Substitutions in a minibinder against flavodoxin

The target was a bacterial flavodoxin, and the starting design was a helical minibinder of 76 residues. All structures and outcomes here were computed, so every statement about binding is a model's prediction and none is a measurement.

Target sequence: MQGKRILVAYFSRADENTGGVGYIEKGNTRILAEMAADITKGDLFEIKTVKSYPKEYRPATEVAKQEKENNERPEINGPLPDMSQYDVIFLGYPIWWSDLPMGVYTFLEKENFAGKTIIPFCTHEGSGIGNTERFIAETTKAKVLSGLEMRGKKAQTQQAEARKDMEKWVNESLGN

Starting design: MISVEEARAYFDEEMVRDALEFHEEMDRAGRLSPRQSRRIRRLFRRLREYGGDIREAKRDPELVQEFHEGLFDFSS

The binder's C-terminal tail, Phe72 to Ser76, lay among the target's loops around Trp96, Trp97 and Thr123 to Ser127. Its second helix rested against target Lys68, Trp97 and Ser98, and the following loop reached target Asn131 and Phe135. Nearer the N-terminus, binder Asp12 formed a salt bridge with target Arg58. Each trial was built on and compared with the baseline, the best design up to that point.

Trial 1 put tyrosine in place of Phe22 and phenylalanine in place of Ser75. Binder Phe22 had rested on target Lys65, Lys68, Glu69 and Trp97, while Ser75 had nestled against Pro94 and His124 and hydrogen-bonded to Thr123 and Glu125. Computed binding went down sharply, and the model could not place the binder with confidence. A phenyl ring probably overfills the serine's polar niche, though the tyrosine may have contributed.

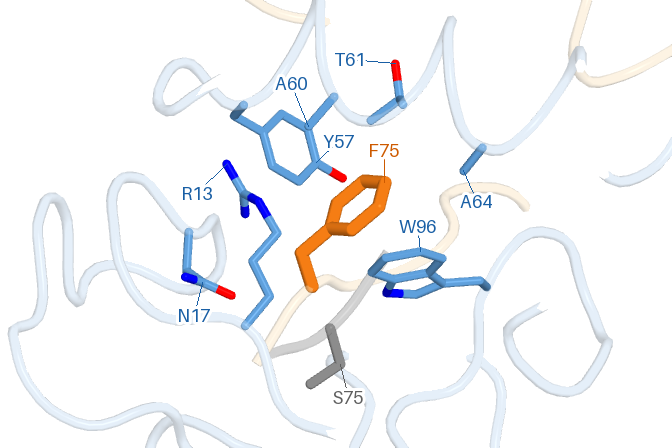
Phenylalanine in place of Ser75 near target Tyr57, Thr61 and Trp96, with the old side chain gray, the new one orange and target residues blue. Each close-up shows one of several predicted models, with close polar atoms joined by dashes; some don't hold up in repeat predictions, and the text doesn't count them.

Trial 2 tested arginine in place of Gln36, a third-helix residue that only grazed target Ser98, Ser127, Gly130 and Asn131. Computed binding went down. The arginine hydrogen-bonded to target Ser98 and leaned on Ser127, but binder Arg35 lost its salt bridge to target Glu149, and binder Ile2 left target Thr18. Accommodating the longer side chain may have shifted the binder.

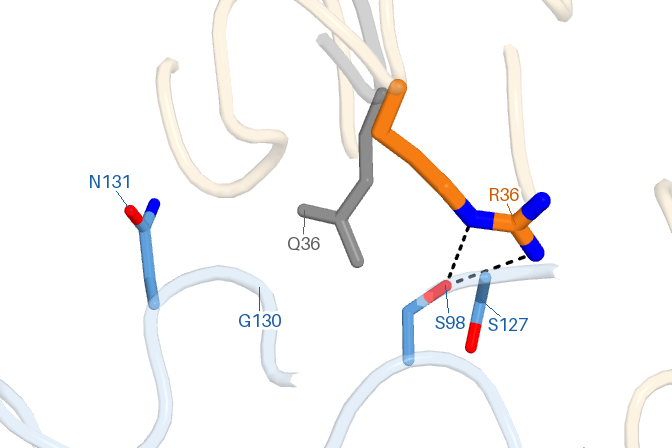
Arginine in place of Gln36, with target Ser98, Ser127, Gly130 and Asn131.

In trial 3, leucine went in place of both Met1 and Gln36. Like the glutamine, Met1 had made only glancing contact, in its case with target Gly19, Gly20 and Lys153. The result was a steep drop in computed binding. Neither leucine did more than brush the target, and binder Arg35 again lost its salt bridge. Such small contact changes hardly explain so large a drop.

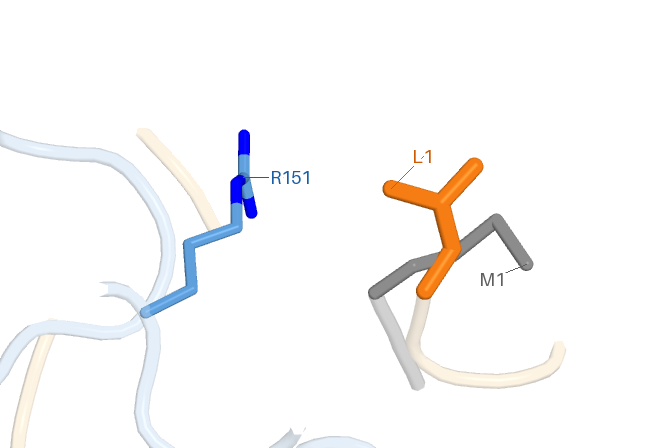
Leucine in place of Met1, with target Arg151.

Trial 4 placed lysine in place of Ala9, which sat in the first helix at the edge of contact with target Arg58. Computed binding went up, and this design became the baseline. Lys9 formed a salt bridge with target Glu16, and binder Arg35 gained a hydrogen bond to the backbone of target Gly126. The long, positive side chain likely helped by reaching an acid that alanine could not.

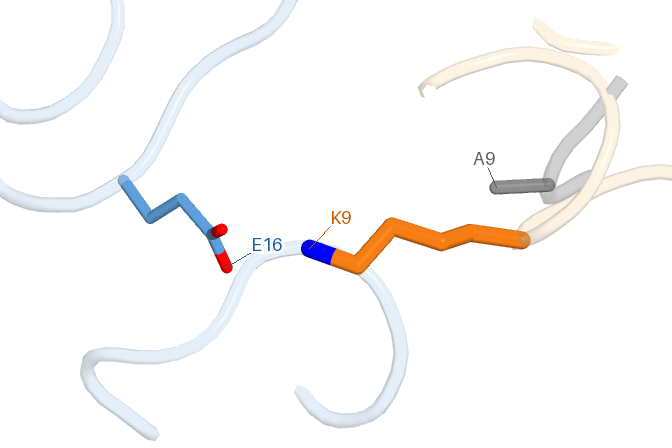
Lysine in place of Ala9, with target Glu16.

Trial 5 combined methionine in place of His23 with isoleucine in place of Phe74. The histidine had lain on target Trp97 and hydrogen-bonded to Ser98, and the phenylalanine had nested among target Tyr57, Ala60, Thr61, Ala64, Trp96 and Trp97. Computed binding went a long way down. Met23 scarcely reached the target, and Ile74 kept the aromatic neighbors but lost both alanines. The missing hydrogen bond, a less well filled pocket, or both could be responsible.

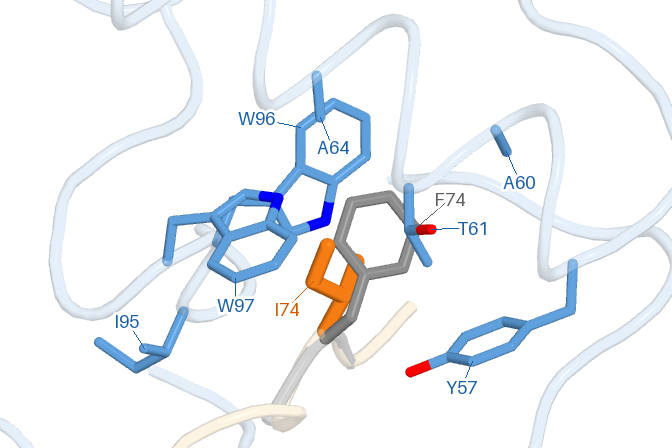
Isoleucine in place of Phe74, with target Tyr57, Ala60, Thr61, Ala64, Trp96 and Trp97.

Trial 6 had glutamine in place of Arg31 and serine in place of Arg35. Arg31 had paired with target Asp99, rested on Phe135 and bonded through its backbone to Asn131, while lying near the like-charged Lys68. Arg35 had engaged target Gly126 and Glu149. Computed binding went down. Gln31 kept the Asn131 and Phe135 contacts, whereas Ser35 made no lasting contact. Both salt bridges disappeared, as did that of binder Lys9, so the cost could not be assigned to one substitution.

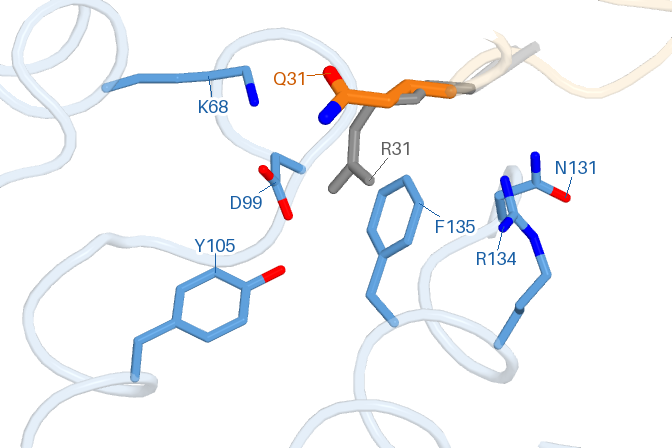
Glutamine in place of Arg31, with target Asp99, Asn131 and Phe135.

Trial 7 used glutamine in place of Gly30, whose backbone had bonded to target Arg134, and methionine in place of Arg31, the partner of target Asp99. Computed binding was about level, and the baseline stayed. Gln30 lost the backbone bond, while Met31 still held target Asn131 and Phe135. This suggested that the Asp99 salt bridge was dispensable.

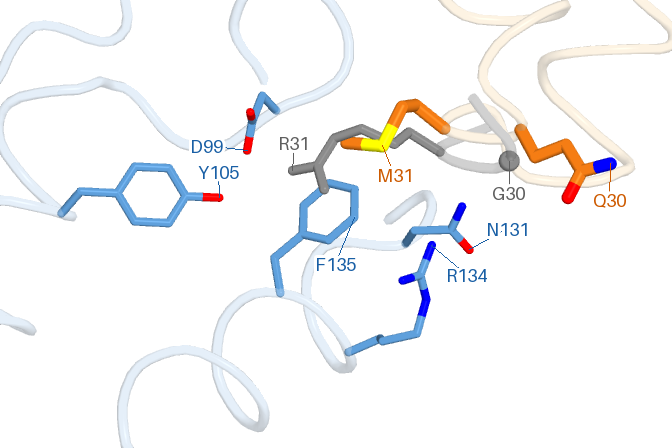
Glutamine in place of Gly30 and methionine in place of Arg31, with target Asp99, Asn131, Arg134 and Phe135.

Trial 8 brought arginine in place of Asp12 and lysine in place of Arg39. Asp12 had been paired with target Arg58, and Arg39 had sat near the like-charged target Arg151. Computed binding went down heavily. Lys39 bonded to the backbone of target Gly126, but Arg12 now faced Arg58, and binder Lys9 lost its salt bridge. Turning attraction into repulsion was the likeliest cause, although it was not tested alone.

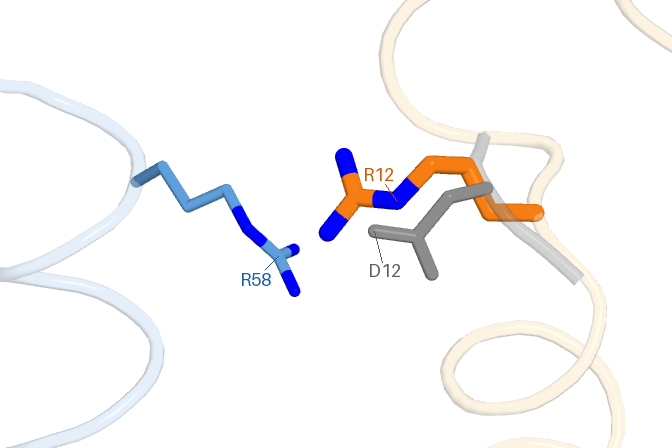
Arginine in place of Asp12, with target Arg58.

Trial 9 paired lysine in place of the lightly touching Gln36 with aspartate in place of Ser75, the hydrogen-bond partner of target Thr123 and Glu125. This pair sent computed binding down. Lys36 bonded to target Ser98 and Ser127. Asp75 kept the serine's backbone bonds and added a bond to target Asn28, but set a negative charge beside Glu125. That repulsion may have outweighed the new bonds, and the lysine may also have had a cost.

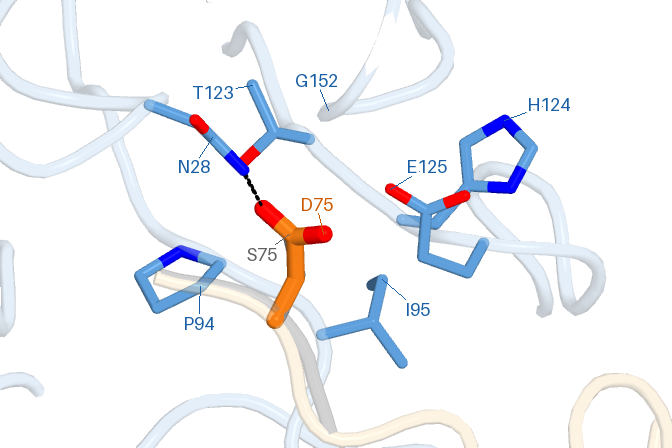
Aspartate in place of Ser75, with target Asn28, Thr123, His124 and Glu125.

Trial 10 returned to arginine in place of Gln36, this time with Lys9 present. The glutamine was still only skimming the target around Ser98 and Ser127. Computed binding went down by a wide margin. Arg36 made the same contacts as before, while binder Arg35 let go of both target Gly126 and Glu149. Once more, added contacts at position 36 seemed to come at a neighbor's expense.

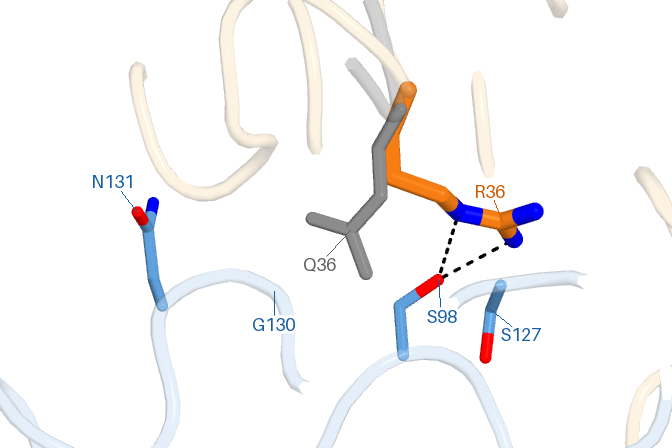
Arginine in place of Gln36, with target Ser98, Ser127, Gly130 and Asn131.

Trial 11 introduced tryptophan in place of Met15, which had leaned on target Arg58, and valine in place of Asp73. The aspartate had hydrogen-bonded to the target backbone from Glu125 to Ser127 and to the Ser127 side chain. Down went computed binding. Trp15 kept Arg58 and also reached target Trp97, but Val73 was left with only faint contacts. Valine has no polar group to offer that loop, which plausibly accounted for the loss.

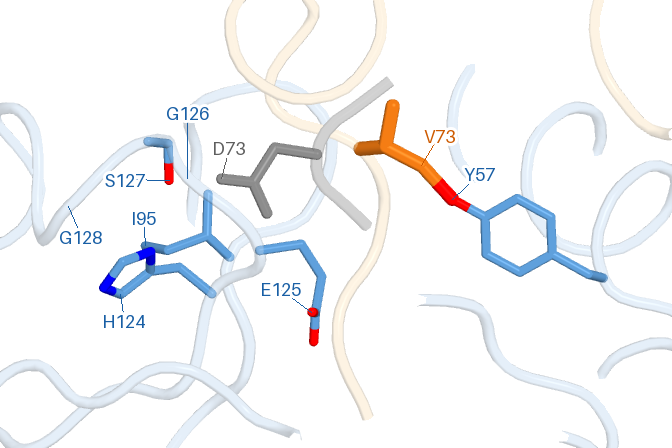
Valine in place of Asp73, with target His124, Glu125, Gly126 and Ser127.

Trial 12 took leucine in place of Phe22 and serine in place of Asp73. The phenylalanine had covered target Lys65, Lys68, Glu69 and Trp97, and the aspartate had bonded to the Glu125 to Ser127 loop. Computed binding went up, and both substitutions joined Lys9 in the baseline. Leu22 kept the same partners, and Ser73 still bonded to target Glu125 and Ser127. Binder Glu14 gained a salt bridge to target Arg58, while Lys9 lost its own. Serine may suit the loop by hydrogen bonding without placing a charge near Glu125, but the leucine could equally have helped.

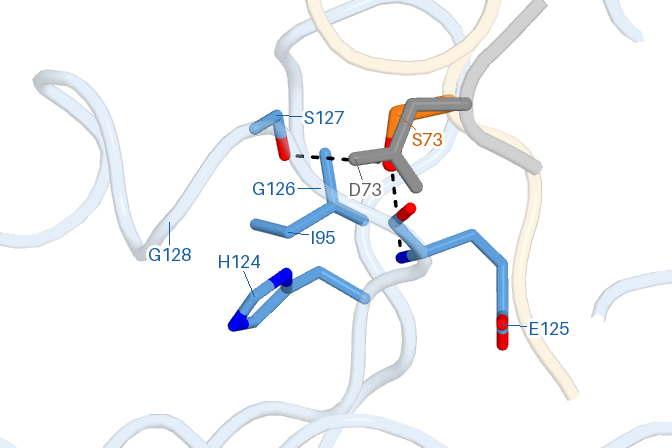
Serine in place of Asp73, with target His124, Glu125, Gly126 and Ser127.

Trial 13 set leucine in place of Arg31 and arginine in place of Gln36. In this baseline Arg31 touched target Asp99, Tyr105, Asn131 and Phe135, and Gln36 lightly met target Ser98, Gly130 and Asn131. Computed binding went far down, and no reliable arrangement of the complex emerged. Arg36 was the stronger suspect, having twice lowered computed binding by itself.

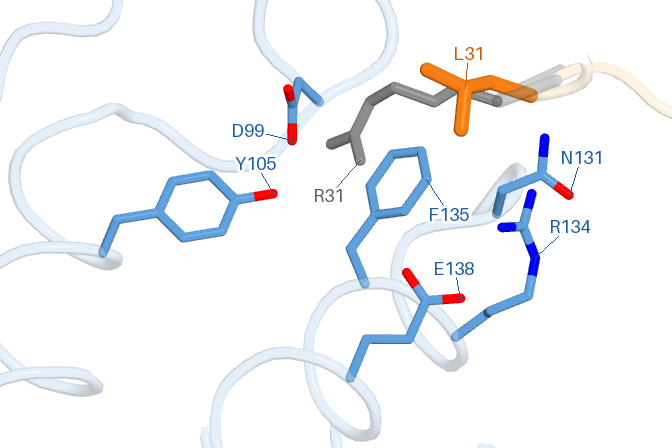
Leucine in place of Arg31, with target Asp99, Tyr105, Asn131 and Phe135.

Trial 14 tried aspartate in place of Glu14 and methionine in place of Arg31, residues that had formed salt bridges with target Arg58 and Asp99 respectively. Computed binding hardly moved, and neither substitution was kept. The shorter Asp14 barely reached Arg58, and Met31 retained target Asn131 and Phe135. Neither bridge appeared essential, perhaps because exposed charges are well satisfied by water.

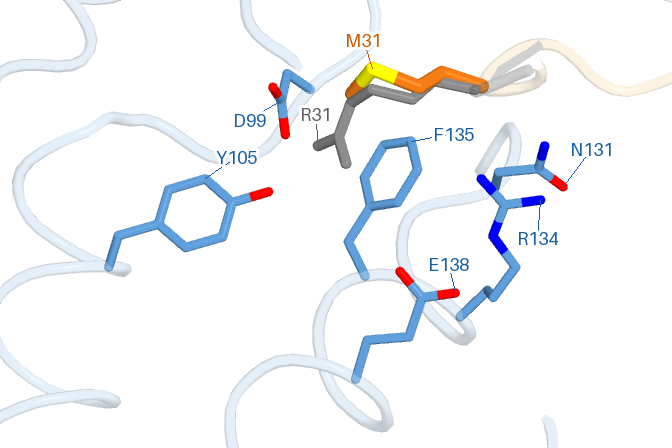
Methionine in place of Arg31, with target Asp99, Asn131 and Phe135.

Trial 15 put glutamine in place of Glu6 and tyrosine in place of Glu69. Glu6 had touched target Thr18 and bonded to the backbone of Gly19 and Gly20. Binder Glu69 had lain on target Gly126, bonded through its backbone to Ser127 and paired with Arg151. Computed binding went down with these changes. Gln6 had no persistent partner, and Tyr69 only skirted the loop. A bulky neutral ring is probably a poor stand-in for an acid facing arginine, though the losses at position 6 may have counted too.

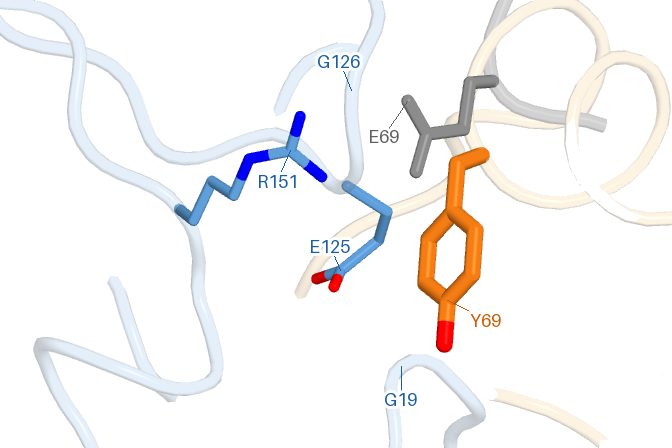
Tyrosine in place of Glu69, with target Glu125, Gly126 and Arg151.

Trial 16 examined leucine in place of Arg31 alone, the arginine having engaged target Asp99, Tyr105, Asn131 and Phe135. Computed binding was essentially unchanged, so the baseline stood. Leu31 gave up Asp99 and Tyr105 but kept the backbone bond to Asn131 and the packing against Phe135. Those surviving contacts seemed sufficient, which further implicated Arg36 in trial 13.

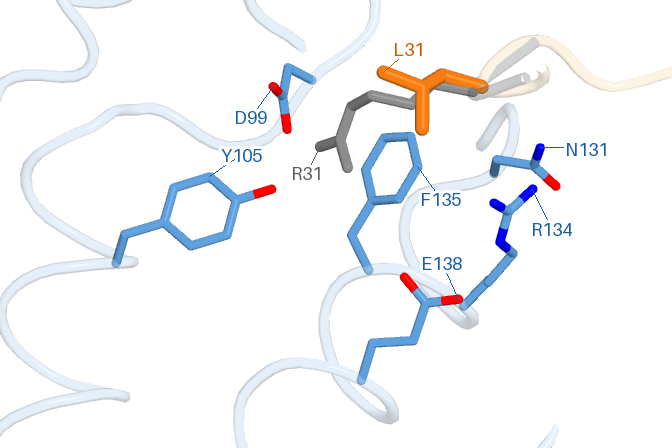
Leucine in place of Arg31, with target Asp99, Tyr105, Asn131 and Phe135.

Trial 17 joined leucine in place of Arg31, with those same partners, to methionine in place of Lys58, a residue in the binder's fourth helix that had no sustained target contact. Computed binding went up, and both were carried forward. Leu31 behaved as before, and Met58 also stayed clear of the target. Binder Ser73 added bonds to the backbone of target Glu125 and Gly126, and binder Tyr10 reached target Glu16, while binder Glu6 lost its contacts. Since leucine alone had been neutral, the gain pointed to Met58 or the combination, by a route the contacts did not reveal.

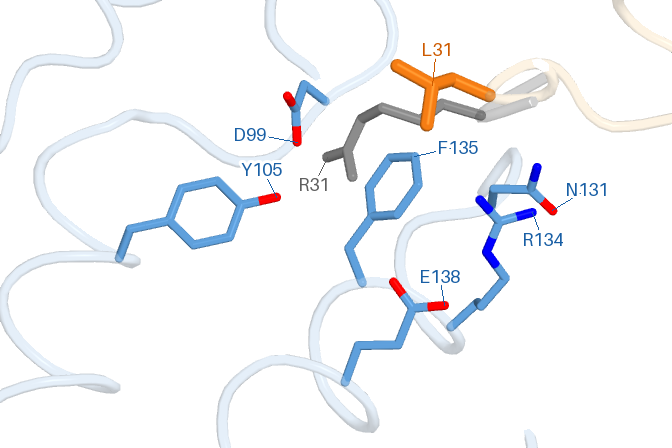
Leucine in place of Arg31, with target Asp99, Asn131, Arg134 and Phe135.

That design was the best overall, carrying Lys9, Leu22, Leu31, Met58 and Ser73. Its computed binding was far above that of the start, and its interface was predicted with confidence.

Final design: MISVEEARKYFDEEMVRDALELHEEMDRAGLLSPRQSRRIRRLFRRLREYGGDIREAMRDPELVQEFHEGLFSFSS

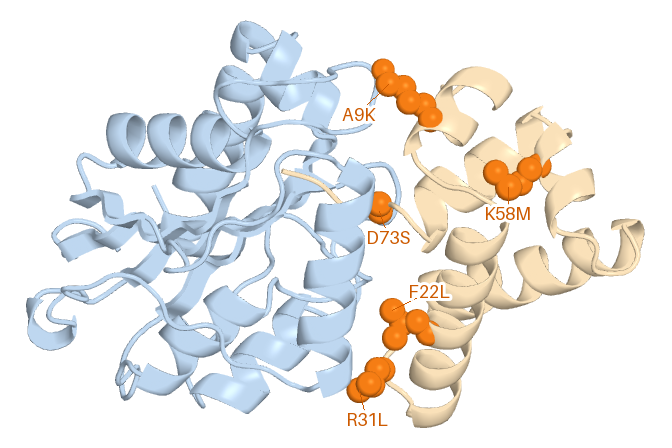
The whole final complex, with the target pale blue, the binder pale orange and side chains that differ from the start as orange spheres.

For this target, the predictions favored an interface anchored by the binder's tail. That meant a small polar residue at 73 for the target's Glu125 to Ser127 loop, phenylalanine at 74 among target Tyr57, Trp96 and Trp97, and a small neutral hydrogen-bonder at 75. Around the tail they favored acids at binder positions 12 and 69, facing target Arg58 and Arg151, a hydrophobic residue at 22, and histidine at 23 beside target Ser98. Lysine was preferred to alanine at 9, although its salt bridge did not persist. Position 31 accepted arginine, methionine or leucine against target Phe135, and methionine at 58 appeared to help indirectly.

The predictions argued most directly against arginine at 36, where no replacement for glutamine appeared in an improved design. On the weaker evidence of paired substitutions, they also disfavored bulk or negative charge at 75, valine at 73, isoleucine at 74, tyrosine at 69 and positive charge at 12.